User: Which surface of the target does this nanobody cover? The target is a DUF861 domain-containing protein from Alphaproteobacteria.

Target sequence: MTETRLDYERDGTTYVGEWAADVGAWRVHYDEWEFCHVLEGVCELTPDGGAPQRYTAGDSFVIEPGFSGVWRVVEPMRKRFVVRIG

Starting nanobody: QVQLVESGGGLVQAGGSLRLSCAASGIDFNLFAMAWYRQDPGKQRALVARISPLGKTTYDDSVKGRFTISRDNAKNTVHLQMNSLKPEDTAVYYCNAEHPFRKREYWGQGTQVTVSS

Structure prediction before any mutation:
Amino acid sequence: MTETRLDYERDGTTYVGEWAADVGAWRVHYDEWEFCHVLEGVCELTPDGGAPQRYTAGDSFVIEPGFSGVWRVVEPMRKRFVVRIG
Amino acid sequence: QVQLVESGGGLVQAGGSLRLSCAASGIDFNLFAMAWYRQDPGKQRALVARISPLGKTTYDDSVKGRFTISRDNAKNTVHLQMNSLKPEDTAVYYCNAEHPFRKREYWGQGTQVTVSS
């Protein structure tokens, strides 16, 4: 289960919000740029052909356009995010 | 499974009003831009009105001032209030949901609106 709440949008290209998810894993592909700041919980992002990258509360990271891989939530998590399209 | 179900279409005399409704299930509704499109026989679907996740609205010039799009995120519904209807508003109207930053788009089955002179 995932939940997203948006609290800012501009020109159809920039979105800011908060995302929460229970334990699980799924494939993702990003056409967009995303900044993430983990508020609680644990996730691992595994790029195709690469090693898992683990993030916990207080960590920040960027997902570049073109990323493909697996998003794994290891402990139920929340993050703030900024997404830019285009 | 994602479903968009339209209702509220029908036959109305020119100058009258209709309110279209679209109920969404199977999506995180508050994330999606919602829209109404119309389709005339033999033509491609055309945007009538769109409402962003945070409520910014866009209208086709031909309906500005007459139609109002609105959303109720608590009920997962989007509405099109159609006032001062004209015979040229006659078409099949489709509900559309589009994720603002993922390639995910869904369509309803359509509802017929017929405006008689």
């Amino acid at each position: 289960m995932t939940e997203t709440r948006l609290d800012y949008e501009r020109d159809g290209t920039t979105y800011v919000g908060e995302w929460a998810a229970d334990v699980g894993a799924w494939r993702v592909h990003y056409d967009e740029w995303e900044f993430c700041h983990v508020l609680e919980g644990v996730c691992e992002l595994t790029p195709d052909g690469g090693a898992p990258q683990r993030y916990t509360a207080g960590d920040s990271f960027v997902i570049e356009p073109g990323f493909s891989g697996v998003w794994r939530v290891v402990e139920p998590m929340r993050k703030r995010f900024v997404v830019r399209i285009g | 499974q994602v479903q968009l179900v339209e209702s509220g279409g029908g036959l109305v005399q020119a100058g009258g009003s209709l309110r279209l409704s679209c109920a969404a299930s199977g999506i995180d509704f508050n994330l999606f831009a919602m829209a109404w499109y119309r389709q005339d026989p033999g033509k491609q679907r055309a945007l009538v009105a769109r409402i962003s996740p945070l409520g910014k609205t866009t209208y086709d010039d031909s309906v500005k001032g007459r139609f109002t799009i609105s959303r109720d995120n608590a009920k997962n519904t989007v509405h099109l209030q159609m006032n001062s209807l004209k015979p040229e508003d006659t078409a099949v109207y489709y509900c559309n949901a589009e994720h603002p930053f993922r390639k995910r788009e869904y369509w309803g089955q359509g509802t017929q609106v017929t405006v008689s002179s």

Model: It covers a surface made mostly of strands: the target's stretch from E3 to E9, a patch around Y15, F81, V83 and I85, and the acidic loop residues D31 and E32. Numbering is sequential along each chain, with no antibody scheme. All structures and binding outcomes here are computational estimates, and none has been measured. Each variant is compared with the template, the best design up to that point.

User: What does F to S at position 101 of the binder do?

Model: F101, in CDR3, rests against the target's Y15, V83 and I85. Serine brings a large predicted loss, and the binder can no longer be placed reliably. A small polar side chain probably leaves this hydrophobic patch uncovered.

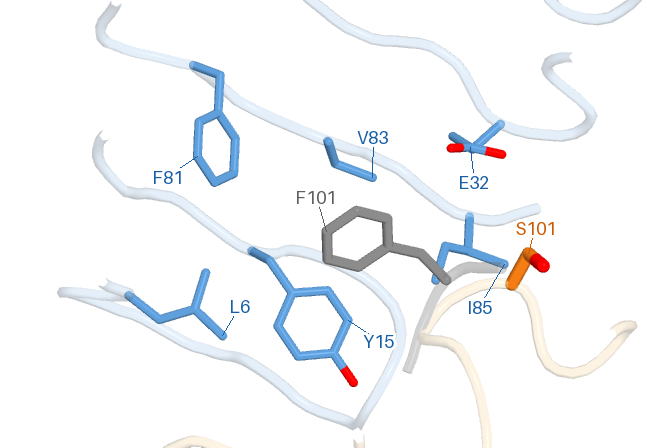
F to S at position 101 near the target's Y15, V83 and I85, with the old side chain gray, the new one orange and target residues blue. In every panel, a dashed line is a polar contact in that particular model; the text counts only contacts that most of the models share.

User: And D to V at position 28?

Model: D28, in CDR1, hydrogen-bonds to the backbone of the target's T4. The modelled interface deteriorates. Valine makes no lasting contact, although the binder's F101 now reaches the target's L6. The likely cost is the hydrogen bond, which valine's side chain cannot form.

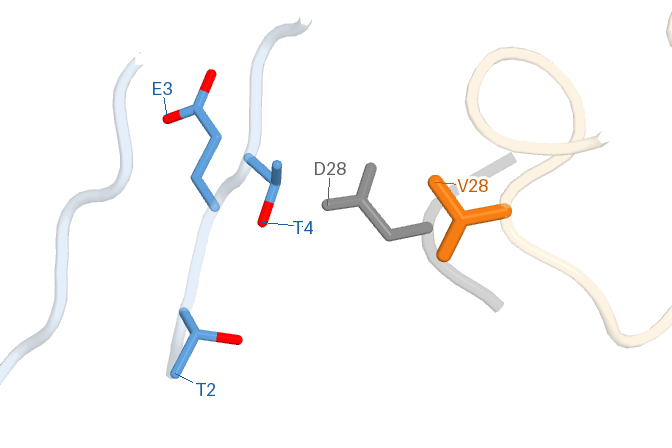
D to V at position 28, with the target's T2, E3 and T4.

User: What about S to D at position 52?

Model: S52, in CDR2, hydrogen-bonds to the target's E9. The change is predicted to be damaging. Aspartate puts a negative charge beside E9, so repulsion is a plausible cause. The binder's L54 also loses its backbone hydrogen bond to E9, and its K103 loses a salt bridge to the target's D31, while D28 gains contacts with E3 and T4.

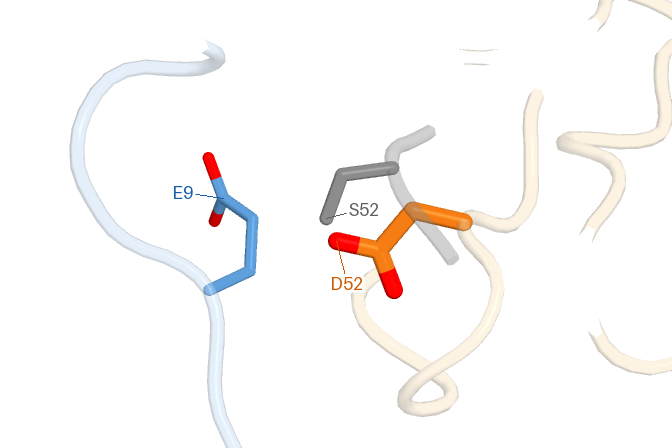
S to D at position 52, with the target's E9.

User: How does L to D at position 31 fare?

Model: The binder's L31, in CDR1, lies against the target's T4 and L6. Aspartate is predicted to be tolerated. It keeps the contact with T4 and gives up L6, which suggests that this leucine's hydrophobic contact contributes little.

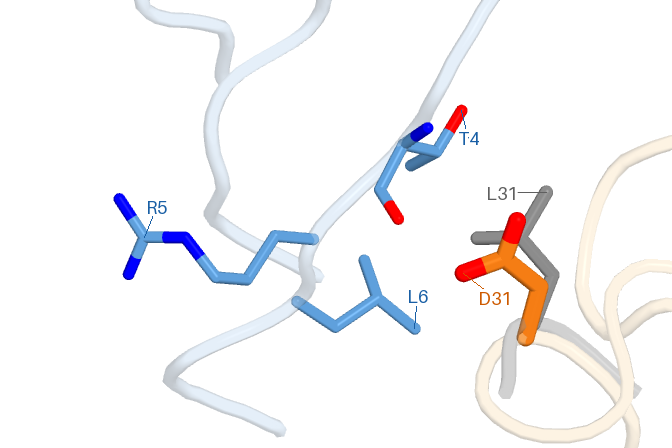
L to D at position 31, with the target's T4, R5 and L6.

User: What happens with F to Y at position 101?

Model: The template's phenylalanine meets the target's Y15, V83 and I85. Predicted binding stays about level. Tyrosine keeps those partners and adds E32, so the retained ring probably does the same job. Elsewhere, the binder's D28 gains contacts with E3 and T4, while L54 leaves D7 and K103 loses its salt bridge.

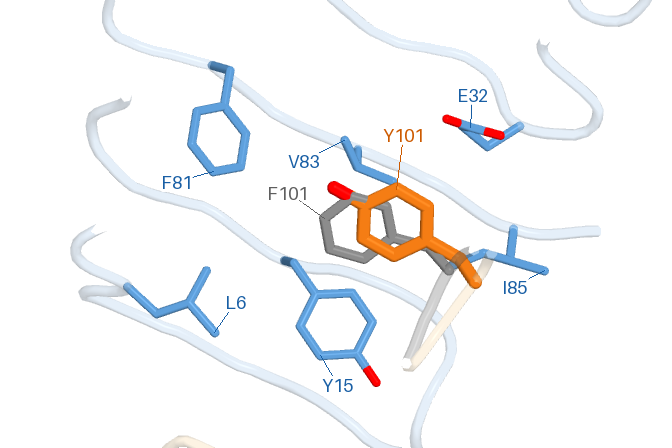
F to Y at position 101, with the target's Y15, E32, V83 and I85.

User: And F to E at position 101?

Model: This replaces the same ring on the target's Y15, V83 and I85. The modelled interface deteriorates sharply, leaving no dependable binding arrangement. Glutamate would bring charge onto a hydrophobic patch close to the target's acidic E32, and both features probably count against it.

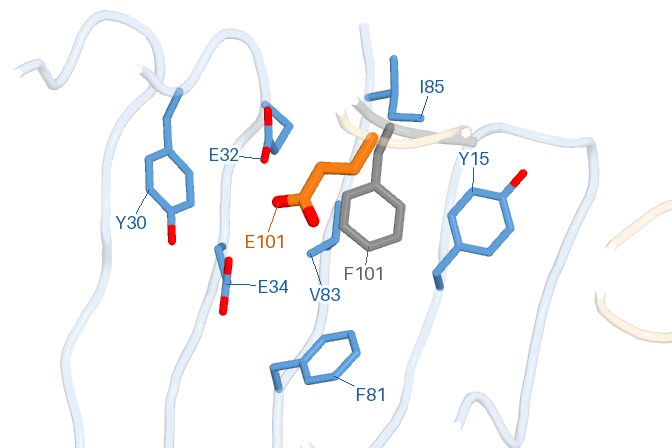
F to E at position 101, laid onto the template's pose, with the target's Y15, E32, E34, V83 and I85.

User: What does K to N at position 103 do?

Model: K103, in CDR3, forms a salt bridge with the target's D31. The prediction is essentially unchanged, even though asparagine holds no steady contact with the target. The bridge appears dispensable, as often happens when water competes for a charged pair.

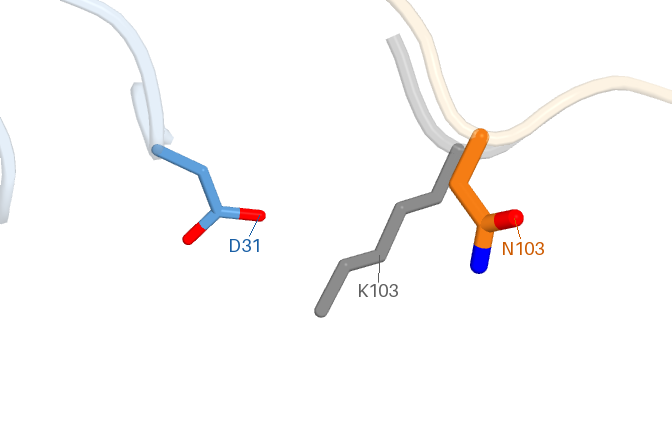
K to N at position 103, with the target's D31.

User: How about G to H at position 55?

Model: G55, in CDR2, only grazes the target's E9. The result is a predicted loss. Histidine finds no stable partner, the binder's L54 loses its backbone hydrogen bond to E9, and K103 loses its bridge, though D28 gains contacts with E3 and T4. Glycine may permit a loop shape that histidine disturbs, but the contacts do not establish that.

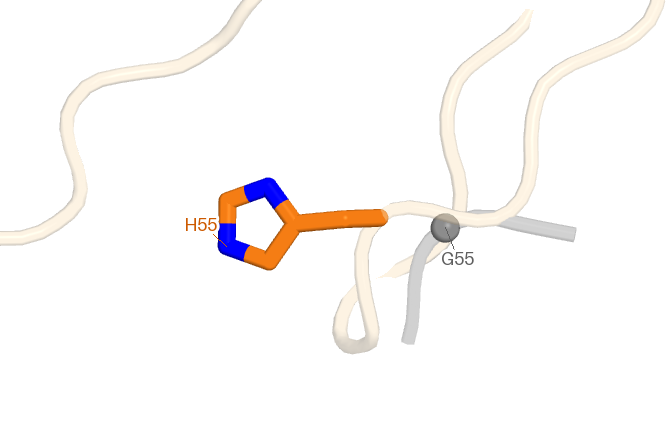
G to H at position 55, with no target residue close enough to be drawn.

User: What about L to M at position 54?

Model: L54, in CDR2, lies along the target's L6, D7, Y8 and E9, and its backbone hydrogen-bonds to E9. Methionine is neutral in the predictions. It preserves all these interactions, presumably because it is similarly sized and nonpolar. The binder's D28 gains contacts with E3 and T4, F101 reaches E32, and the K103 bridge drops out.

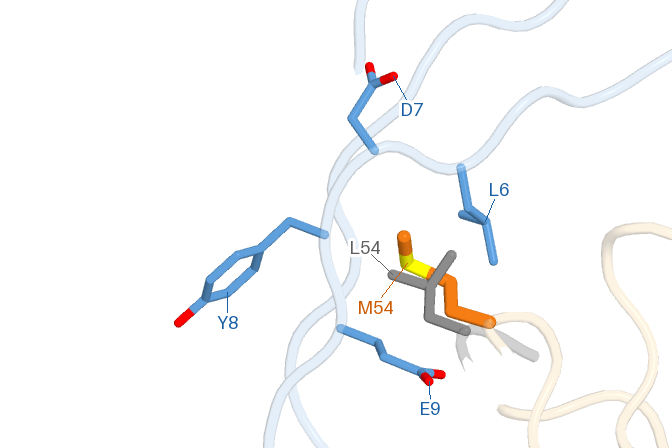
L to M at position 54, with the target's L6, D7, Y8 and E9.

User: And L to K at position 54?

Model: The leucine being replaced covers the target's strand from L6 to E9. Lysine is predicted to be severely damaging, and the placement of the binder becomes uncertain. Although D7 and E9 are acidic, the site seems to need nonpolar packing more than an opposite charge.

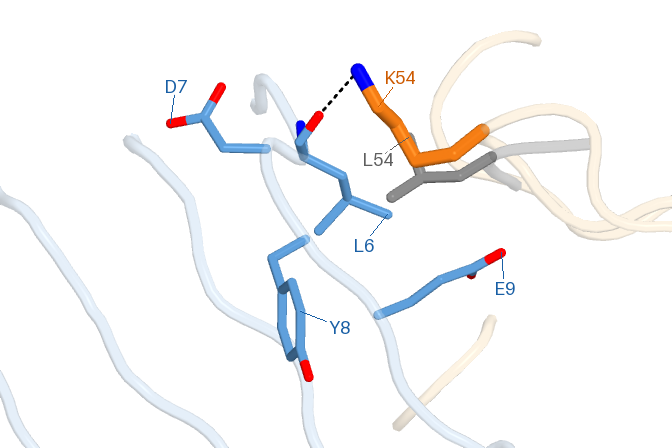
L to K at position 54, with the target's L6, D7, Y8 and E9.

User: How does P to T at position 53 turn out?

Model: P53, in CDR2, sits against the target's L6. There is a large predicted loss, with no trustworthy model of the complex. Proline's ring both offers a nonpolar surface and restricts the backbone, so it may hold the neighbouring S52 and L54 in position.

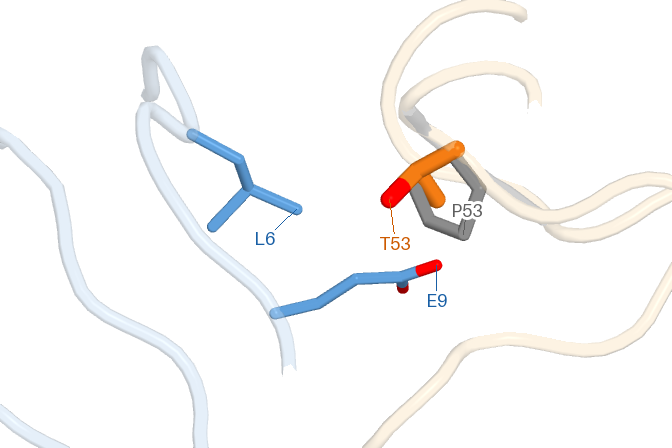
P to T at position 53, with the target's L6 and E9.

User: What about K to R at position 103?

Model: The template's lysine pairs with the target's D31. Arginine makes no appreciable difference to predicted binding. It only brushes D31, further suggesting that little depends on this salt bridge.

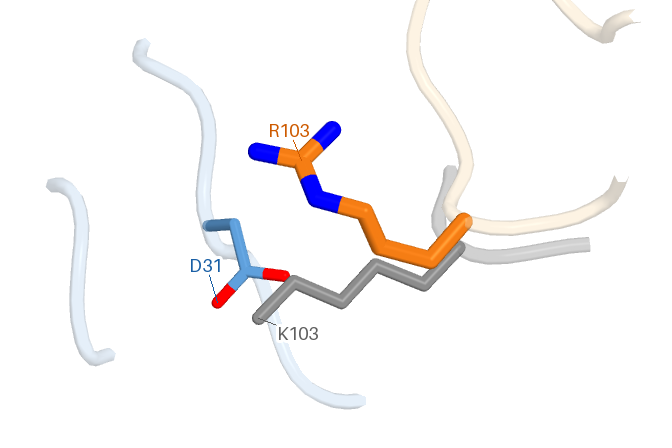
K to R at position 103, with the target's D31.

User: What does N to W at position 30 do?

Model: N30, in CDR1, makes only glancing contact with the target's T4 and R5. The change is predicted to be damaging, and the complex has no well-defined arrangement. Tryptophan may be too bulky beside this strand, though there are no reliable contacts to confirm that.

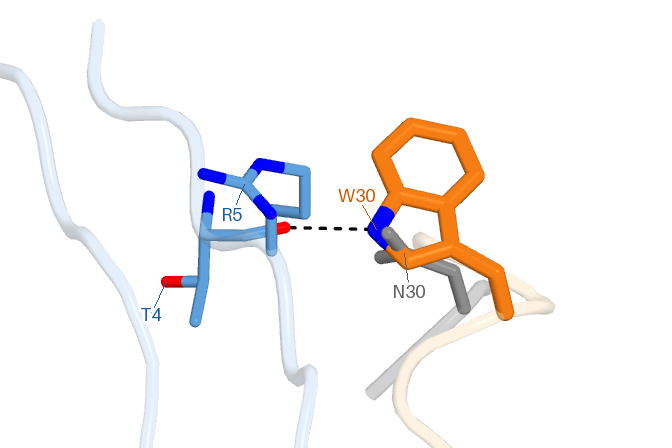
N to W at position 30, with the target's T4 and R5.

User: And D to E at position 28?

Model: The aspartate hydrogen-bonds to the backbone of the target's T4. The modelled interface improves, and this variant becomes the template. Glutamate keeps the hydrogen bond and also rests against E3 and T4. Its extra methylene probably allows a better fit while preserving the acceptor that valine lacks.

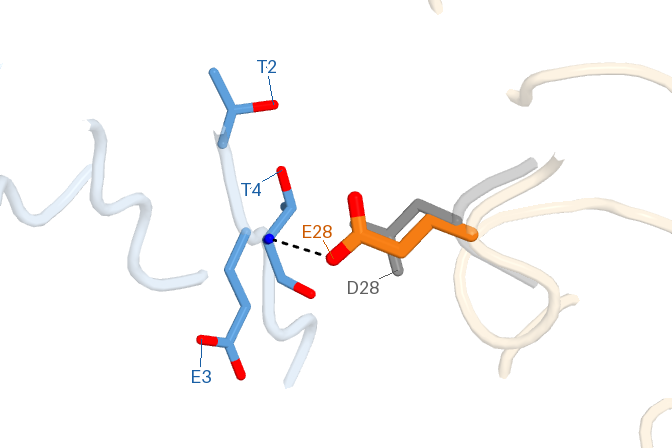
D to E at position 28, with the target's T2, E3 and T4.

User: What happens with L to H at position 54?

Model: In the template with E28, L54 contacts the target's D7, Y8 and E9 and makes its backbone hydrogen bond to E9. Histidine gives a large predicted loss. It has no steady contact, and the binder's S52 and P53 let go of E9 and L6. In CDR3, F101 reaches L6, K103 touches D31, and R102 comes near the like charge of the target's K79. A rigid polar ring seems unable to replace a nonpolar chain here, loosening CDR2 as a whole.

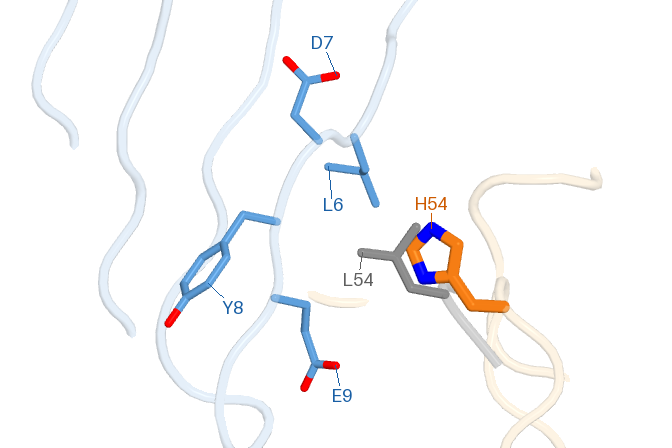
L to H at position 54, with the target's L6, D7, Y8 and E9.

User: How about F to W at position 101?

Model: In the current template, F101 touches the target's Y15, F81, V83 and I85. Tryptophan brings a large predicted gain and is carried forward alongside E28. It keeps those contacts and extends to L6 and E32. The broader ring system probably covers the hydrophobic patch more fully than phenylalanine or tyrosine does.

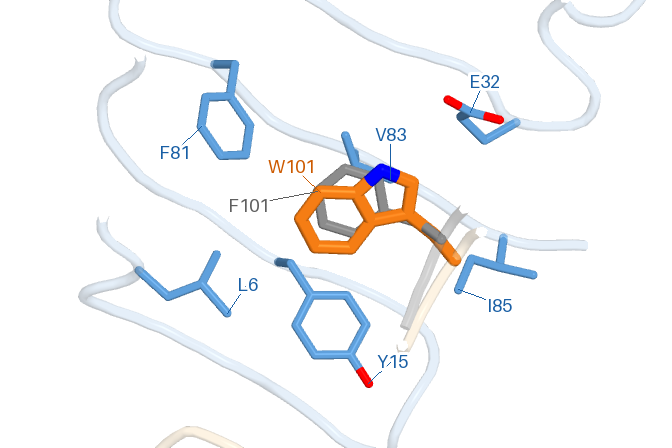
F to W at position 101, with the target's L6, Y15, E32, F81, V83 and I85.

User: What does K to R at position 103 do in this template?

Model: Here the lysine is only marginally in contact with the target's D31. The change is predicted to be tolerated, with no clear benefit, so K103 stays. Arginine does form a salt bridge with D31 this time, but making that bridge seems to matter as little as breaking it.

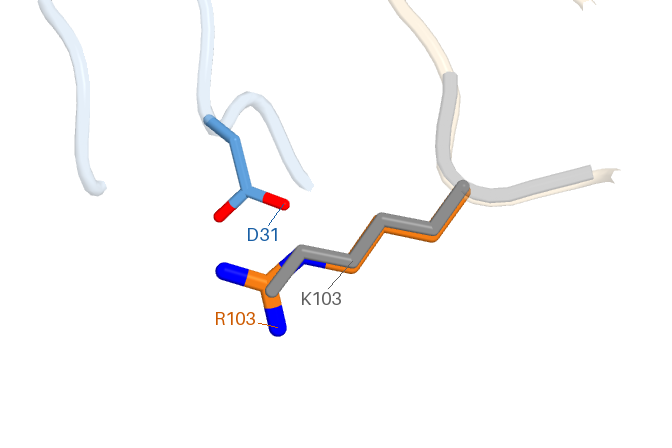
K to R at position 103 in the template carrying E28 and W101, with the target's D31.

User: And P to A at position 100?

Model: P100, in CDR3, leans on the target's Y15. Alanine is predicted to be advantageous and joins the template. It still touches Y15, and the binder's K103 now rests against D31. These contacts do not clearly explain the gain, though a less constrained backbone might help the neighbouring W101 settle.

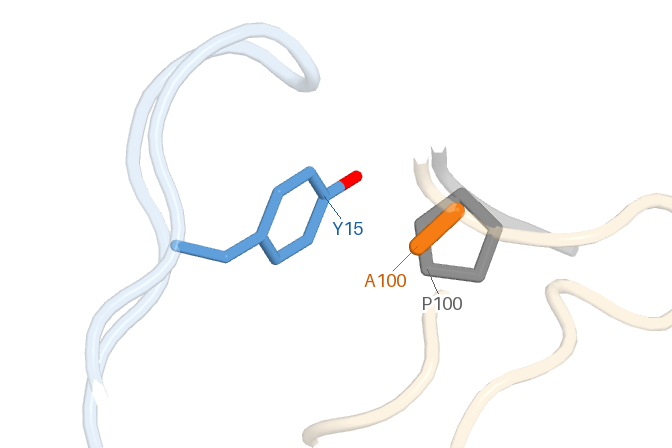
P to A at position 100, with the target's Y15.

User: Which design comes out best overall?

Model: The best combines D to E at position 28, F to W at position 101 and P to A at position 100. Its interface is confidently modelled and shows a large predicted gain over the start.

Final nanobody: QVQLVESGGGLVQAGGSLRLSCAASGIEFNLFAMAWYRQDPGKQRALVARISPLGKTTYDDSVKGRFTISRDNAKNTVHLQMNSLKPEDTAVYYCNAEHAWRKREYWGQGTQVTVSS

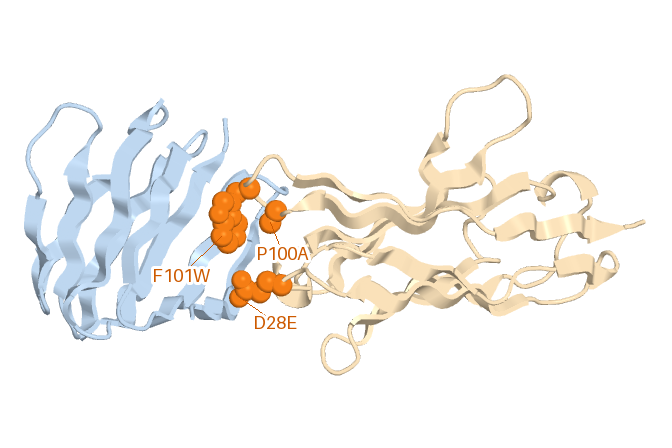
The whole final complex, with the target pale blue, the binder pale orange and the side chains that differ from the start as orange spheres.

User: So what does this target want from a binder?

Model: The predictions favor a large aromatic side chain at binder position 101, ideally tryptophan, covering the target's L6, Y15, F81, V83 and I85. Serine and glutamate are strongly disfavored there. Next door, alanine is preferred to proline at position 100.

Along the target's L6 to E9, they favor serine at binder position 52 to hydrogen-bond with E9, proline at 53, leucine or methionine at 54, and glycine at 55. In CDR1, they favor a hydrogen-bond acceptor at 28 for the backbone of the target's T4, with glutamate ahead of aspartate. The binder's N30 also bonds to that backbone in the final model.

Binder positions 31 and 103 accept the changes tried. R102 forms a salt bridge with the target's E32, but its importance is untested. The changes to avoid, by these predictions, are valine at 28, tryptophan at 30, a negative charge at 52, threonine at 53, lysine or histidine at 54, histidine at 55, and loss of the aromatic ring at 101.